# Tuning a minibinder against a YmaF family protein

An arginine stands out on the strands of this site, a long, positively charged side chain among polar residues and patches of hydrophobic surface. The target is a YmaF family protein from Bacillota, possibly a single domain of it, and the binder is a 65-residue, three-helix minibinder. All structures and binding outcomes here are computer predictions, not measurements.

Target sequence: MTISTQTHVHEIQGSTMIFAEIPHNHRFAGMTGQVIPIGNNDHIHSFEMNTDFTEIHLHGVGGFTGPSIFVGNGRHIHFASGTSTLNRGHVHGFLFATFIDDPLRD

Starting binder: QSHMQRYQERHFRETDKMIQKYFPGVKPKKGESVAFTKALVRALYLENGYSLATAERVLREMGLQ

The two are predicted to dock like this:
Amino acid sequence: MTISTQTHVHEIQGSTMIFAEIPHNHRFAGMTGQVIPIGNNDHIHSFEMNTDFTEIHLHGVGGFTGPSIFVGNGRHIHFASGTSTLNRGHVHGFLFATFIDDPLRD
Amino acid sequence: QSHMQRYQERHFRETDKMIQKYFPGVKPKKGESVAFTKALVRALYLENGYSLATAERVLREMGLQ
């Protein structure tokens, strides 16, 4: 079953992993970029956003998602992981799933 | 306050309400990546009419189960 590669985006909401030395994490929200085809009628997306302002700082969260993951009913999501930008002498790991590509059809 | 900060705060509140609607004891504000992602995926799927079993399958595919 192939997932559609027509132009679309996904909403993102996530949280970083905790920085263990001074425990805290950051939340983030944003949107992916448009479809980037990768062959076999599959695709990925770029993303780039700032986290919320927590503990008097923020980080950048960016990269590319993995391939589409079919979740039924003609819908898909993407996973992403990576490392935030450096700020205040540290980084955070992150992992998230995107929202479904078109949860409402109105 | 910046435009982006207001955008994030509104969406954080909406997402927290959705999670707490289905899982009242969960505290999304304290959730790190894995805990937050699990809570979000479960709530998002229920909110969109999918089964919890579908959400659990997605979490297994992410390596979180």

The binder's first helix lies by target Gln13 and Arg27, its second reaches across to Leu95 and Phe99, and its third meets Ile77 and Phe79. Each variant is made from, and compared with, the best design so far, called the incumbent.

## 1. L44F/R57H

This pair is predicted to weaken binding sharply. In the incumbent, Leu44 on helix 2 packs against target Phe99, and Arg57 on helix 3 hydrogen-bonds to the backbone of target Phe70. The variant has no reliable docked arrangement. Phenylalanine may crowd its neighbours, or histidine may fall short of that backbone, but their effects cannot be separated.

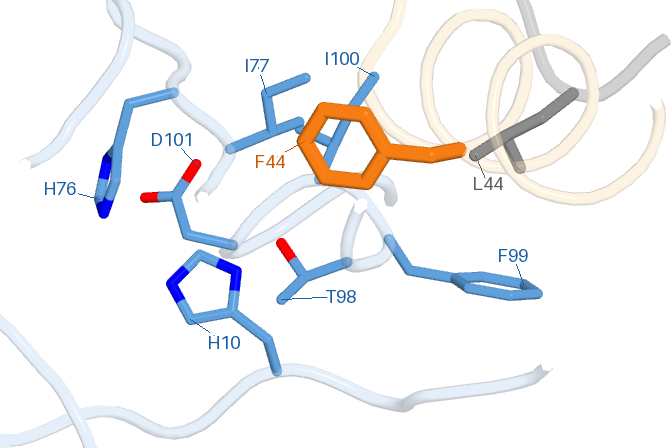
L44F on the earlier pose near target Phe99 and Ile100, with the old side chain gray, the new one orange and target residues blue. Dashes in these pictures mark polar contacts in a single prediction; the text counts only contacts that most of the models share.

## 2. F12D

Predicted binding weakens greatly with F12D. The binder's Phe12, on helix 1, rests against target Arg27, Phe28 and Asp52, and the aspartate variant cannot be placed with confidence. Although a carboxylate might seem a good partner for arginine, it gives up the ring's broad surface and could be repelled by Asp52.

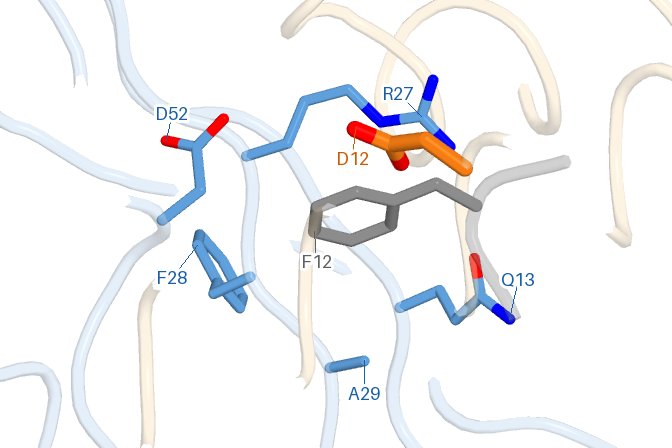
F12D laid onto the earlier pose, beside target Arg27, Phe28 and Asp52.

## 3. V58M

V58M is also predicted to weaken binding substantially. Val58 on helix 3 sits against target Ile77 and Phe79, whereas the methionine version finds no dependable binding mode. Both side chains are hydrophobic, so methionine's extra length and flexibility are the likelier problem.

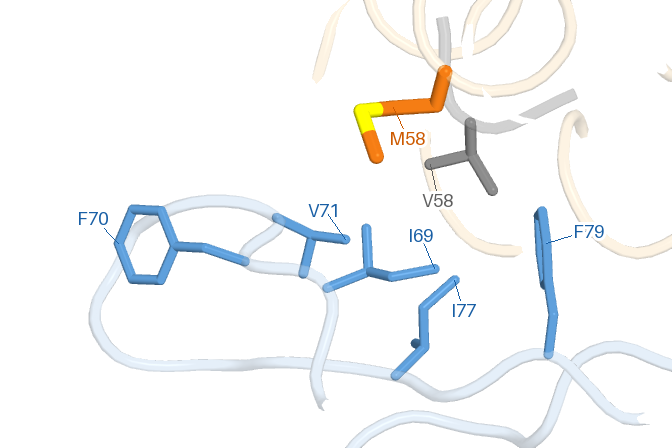
V58M near target Val71, Ile77 and Phe79.

## 4. D16S

With D16S, the prediction is much weaker binding. Asp16 on helix 1 forms a salt bridge with target Arg27, and docking becomes uncertain once it is replaced. Serine is shorter and neutral, so the loss of that charge pair is a plausible cause.

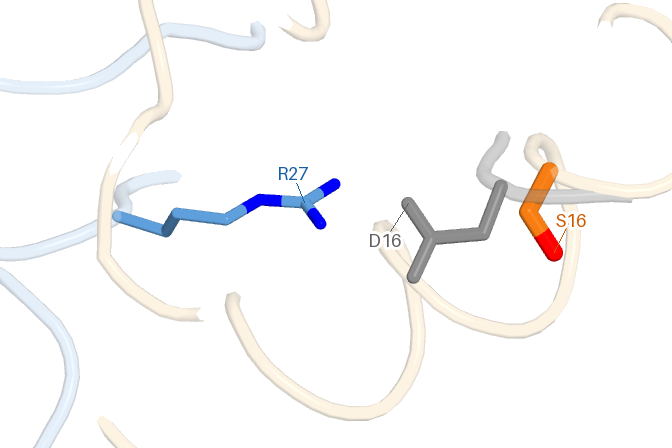
D16S laid onto the earlier pose, facing target Arg27.

## 5. E61N

A large weakening of binding is predicted for E61N. Glu61 on helix 3 packs on target Phe79, a reminder that charged residues also offer carbon surface. Asparagine has less of it and may not reach the ring, though the variant's placement is too unsure to confirm this.

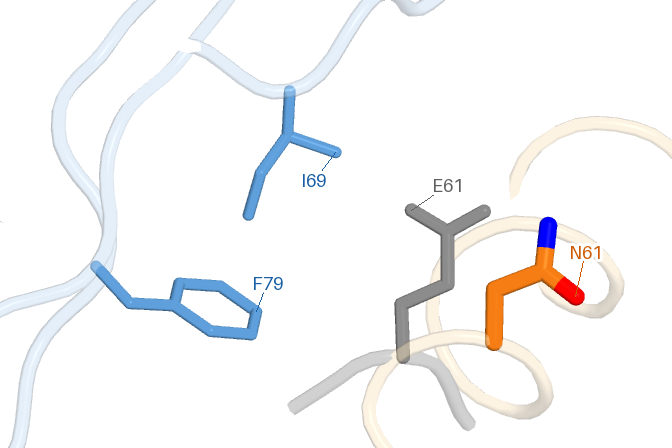
E61N beside target Ile69 and Phe79.

## 6. Y45L

Y45L is predicted to bind far more weakly than the incumbent. Tyr45 on helix 2 lies against target Val71, and no convincing complex emerges with leucine. Hydrophobicity alone seems insufficient here, perhaps because the ring's reach and flat shape matter.

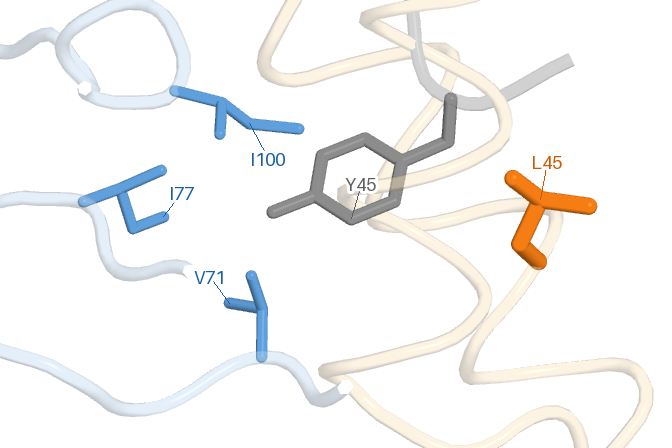
Y45L laid onto the earlier pose, near target Val71, Ile77 and Ile100.

## 7. V41G

This mutation is predicted to weaken binding severely. Val41 on helix 2 only grazes target Ala97, so its contacts hardly explain why the variant fails to dock reliably. Glycine favors helices poorly and leaves a gap, which could unsettle the binder's own fold.

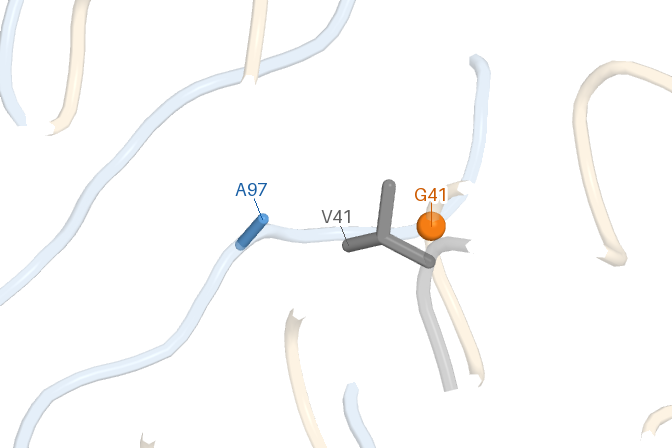
V41G beside target Ala97.

## 8. K29E

K29E is predicted to strengthen binding, and it becomes the incumbent. Binder position 29, in the loop before helix 2, only brushes target Arg27 as either lysine or glutamate. Reversing the charge may replace repulsion with attraction at a distance, without any salt bridge forming.

Elsewhere, binder Gln8 gains a hydrogen bond to the backbone of target Ala29, and binder Phe12 now packs on that alanine. Binder Ser33 gains packing on target Thr16 but loses its hydrogen bond to the Met17 backbone.

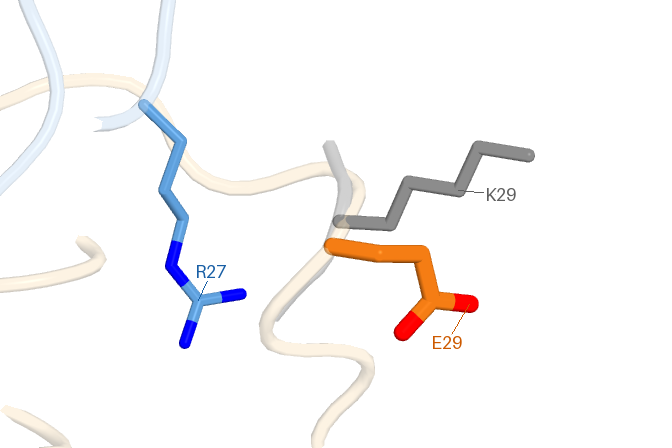
K29E near target Arg27.

## 9. F36V

Computed binding becomes much weaker with F36V. Phe36 on helix 2 covers target Gln13, Gly14, Ser15 and Arg27, while valine makes no lasting contact. Glycine leaves the strand surface open, and a large ring probably fills that space as valine cannot.

The binder also shifts. Its Thr37 and Val41 move onto target Phe79, but its Leu40 leaves target Gln13, and its Gln8 and Tyr50 lose hydrogen bonds to the target backbone at Ala29 and Gly72.

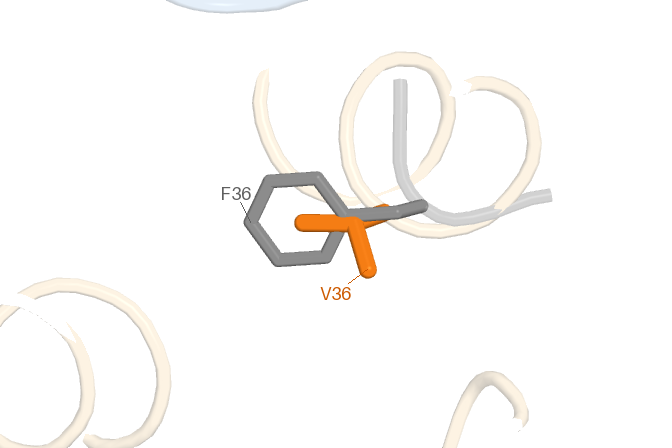
F36V with the old binder laid onto the new pose, and no target residue close enough to draw.

## 10. F12L

F12L is predicted to weaken binding drastically. The incumbent's Phe12 spans target Arg27, Phe28, Ala29 and Asp52, and with leucine there is no trustworthy pose. Since leucine is hydrophobic too, this suggests a need for the ring itself, whose flat face can lie along an arginine.

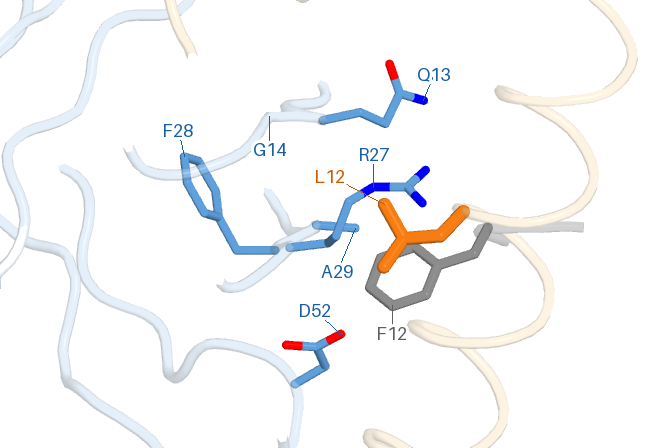
F12L among target Arg27, Phe28, Ala29 and Asp52.

## 11. F12I

Isoleucine at the same position is predicted to weaken binding, though less severely. It keeps the packing on target Arg27 but loses Phe28, Ala29 and Asp52. Helix 3 loosens too, with binder Arg57, Val58 and Glu61 losing contact with target Phe70, Ile77 and Phe79, respectively. Every replacement tried for Phe12 offers less surface, which may be their shared weakness, but why isoleucine fares better than leucine is unclear.

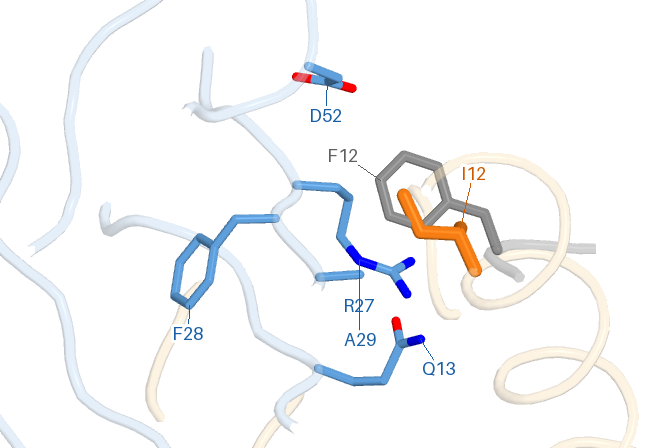
F12I near target Arg27, Phe28, Ala29 and Asp52.

## 12. M62L

The prediction for M62L is stronger binding, so it is carried forward. Met62 on helix 3 touches target Phe79, Phe96 and Ala97, and leucine retains only Phe79. Binder Val34 gains packing on target Leu95, but binder Thr37 and Arg57 lose their hydrogen bonds to the target backbone, and binder Val58 eases off target Ile77.

These contacts do not account for the gain. Leucine's lower flexibility might help the helix settle.

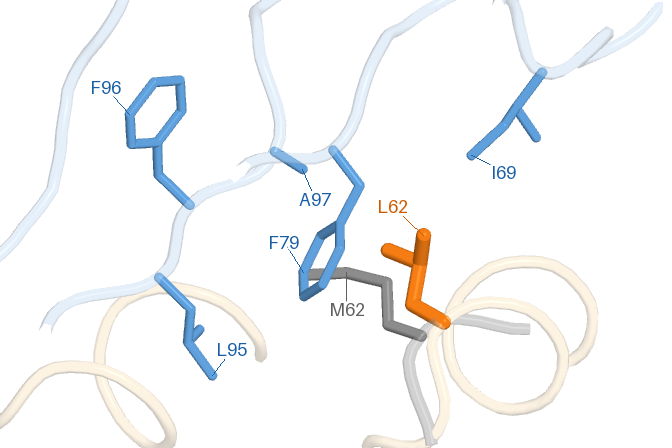
M62L beside target Phe79, Phe96 and Ala97.

## 13. H11L

H11L is predicted to weaken binding. In the incumbent, His11 on helix 1 hydrogen-bonds through its backbone to target Gln13. Leucine keeps that bond and adds packing on target Ala29, so no lost contact explains the result. With target Glu11 nearby, this spot may prefer a polar side chain.

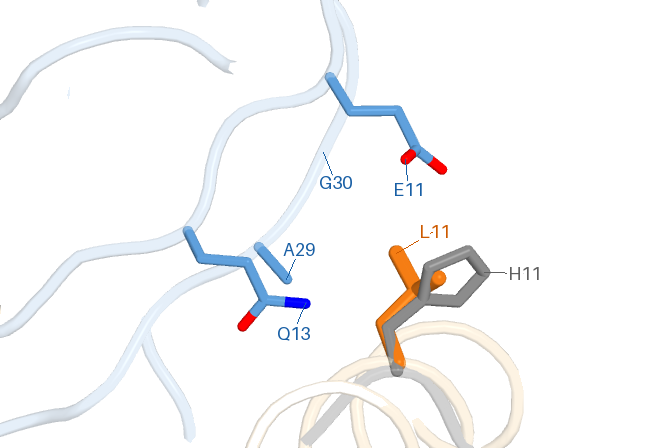
H11L near target Glu11, Gln13 and Ala29.

## 14. L44D

Binding is predicted to strengthen with L44D, which takes over as the incumbent. Leu44 packs on target Phe99 and Ile100. Aspartate keeps the Phe99 contact and trades packing on Ile100 for a hydrogen bond to its backbone, while binder Asn48 gains a hydrogen bond to target Arg75. Loops often leave backbone groups available, which may be why a polar residue suits this hydrophobic-looking spot.

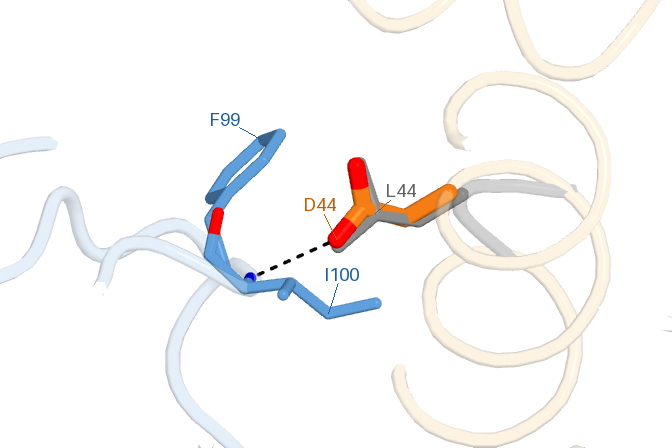
L44D against target Phe99 and Ile100.

## 15. D44Q

D44Q leaves predicted binding essentially unchanged, and aspartate stays. Glutamine preserves the Phe99 packing and the hydrogen bond to the target's Ile100 backbone. It also packs on Ile100, while binder Asn48 loses its bond to target Arg75. The tie suggests that hydrogen bonding to this loop matters more than negative charge.

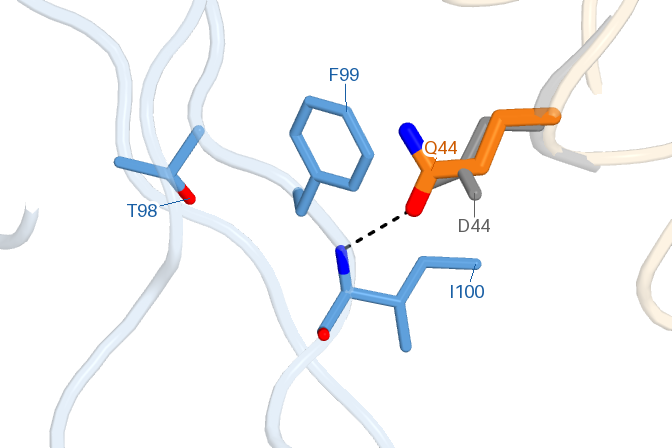
D44Q beside target Thr98, Phe99 and Ile100.

## 16. E32D

No real change in binding is predicted for E32D, so the incumbent stands. Binder position 32, in the loop before helix 2, packs on target Ile18 with either acid. The shorter side chain apparently reaches well enough.

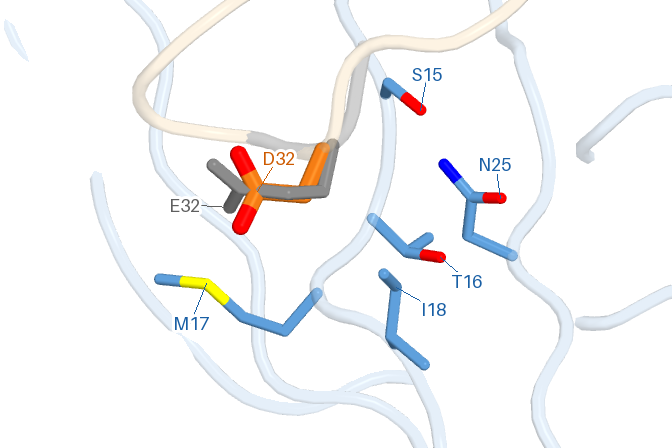
E32D near target Thr16, Met17 and Ile18.

## 17. H11R/V58T

Together, these mutations are predicted to strengthen binding, and both are kept. The binder's Arg11 retains the backbone hydrogen bond to target Gln13 and adds a salt bridge with target Glu11. On helix 3, Val58 only skims target Val71 and Ile77, and the similarly sized threonine skims Ile77 alone. The salt bridge is an appealing explanation, but neither mutation is tested by itself.

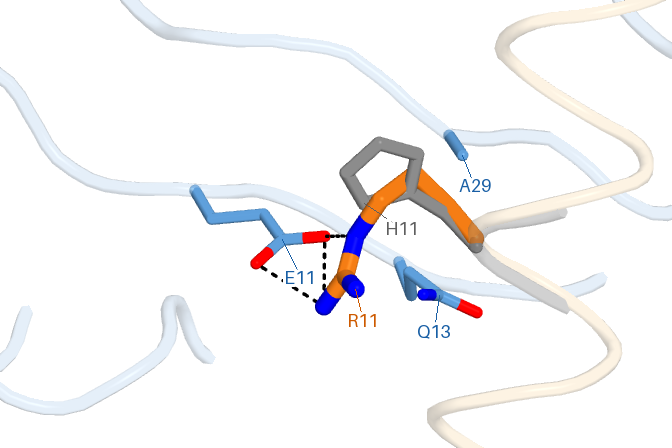
H11R near target Glu11, Gln13 and Ala29.

## The resulting design

The best design overall is this last variant, which carries H11R/K29E/L44D/V58T/M62L. It is predicted to bind far more strongly than the starting binder, with a confidently modelled interface.

Final binder: QSHMQRYQERRFRETDKMIQKYFPGVKPEKGESVAFTKALVRADYLENGYSLATAERTLRELGLQ

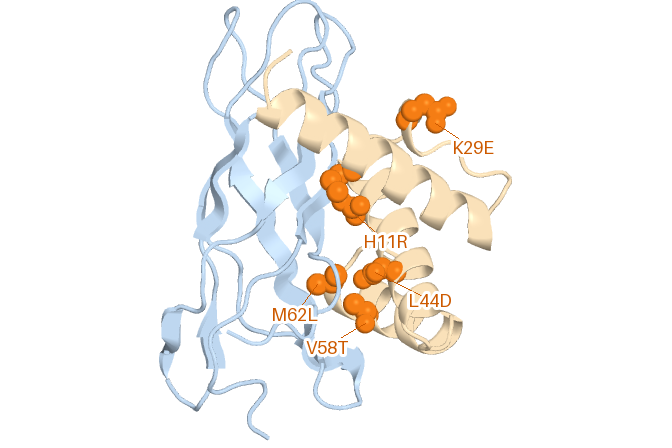
The final complex, with the target pale blue, the binder pale orange and the side chains that differ from the start as orange spheres.

## What this target wants from a binder

Around target Arg27, the predictions favor aromatic rings and negative charge. Binder Phe12 and Phe36 both pack on the arginine, Asp16 forms the salt bridge, and glutamate is preferred to lysine at binder position 29. Arginine at binder position 11 complements target Glu11, though its benefit is seen only alongside V58T.

At the target's Phe99–Ile100 loop, the predictions favor a hydrogen-bonding side chain at binder position 44, either aspartate or glutamine, with Tyr45 beside it covering target Val71. Binder Gln8, Ser33, Thr37 and Tyr50 also hydrogen-bond to the target backbone in the final model, but are untested by mutation.

Near target Ile77 and Phe79, the preferred binder residues are a compact valine or threonine at 58, glutamate at 61 and leucine at 62. Binder position 32 accepts either acid.

The changes to avoid, on these predictions, are replacing the binder's rings at 12, 36 or 45 with smaller side chains, shortening and neutralizing the acids at 16 or 61, and placing leucine at 11, glycine at 41 or methionine at 58. The L44F/R57H combination is also disfavored.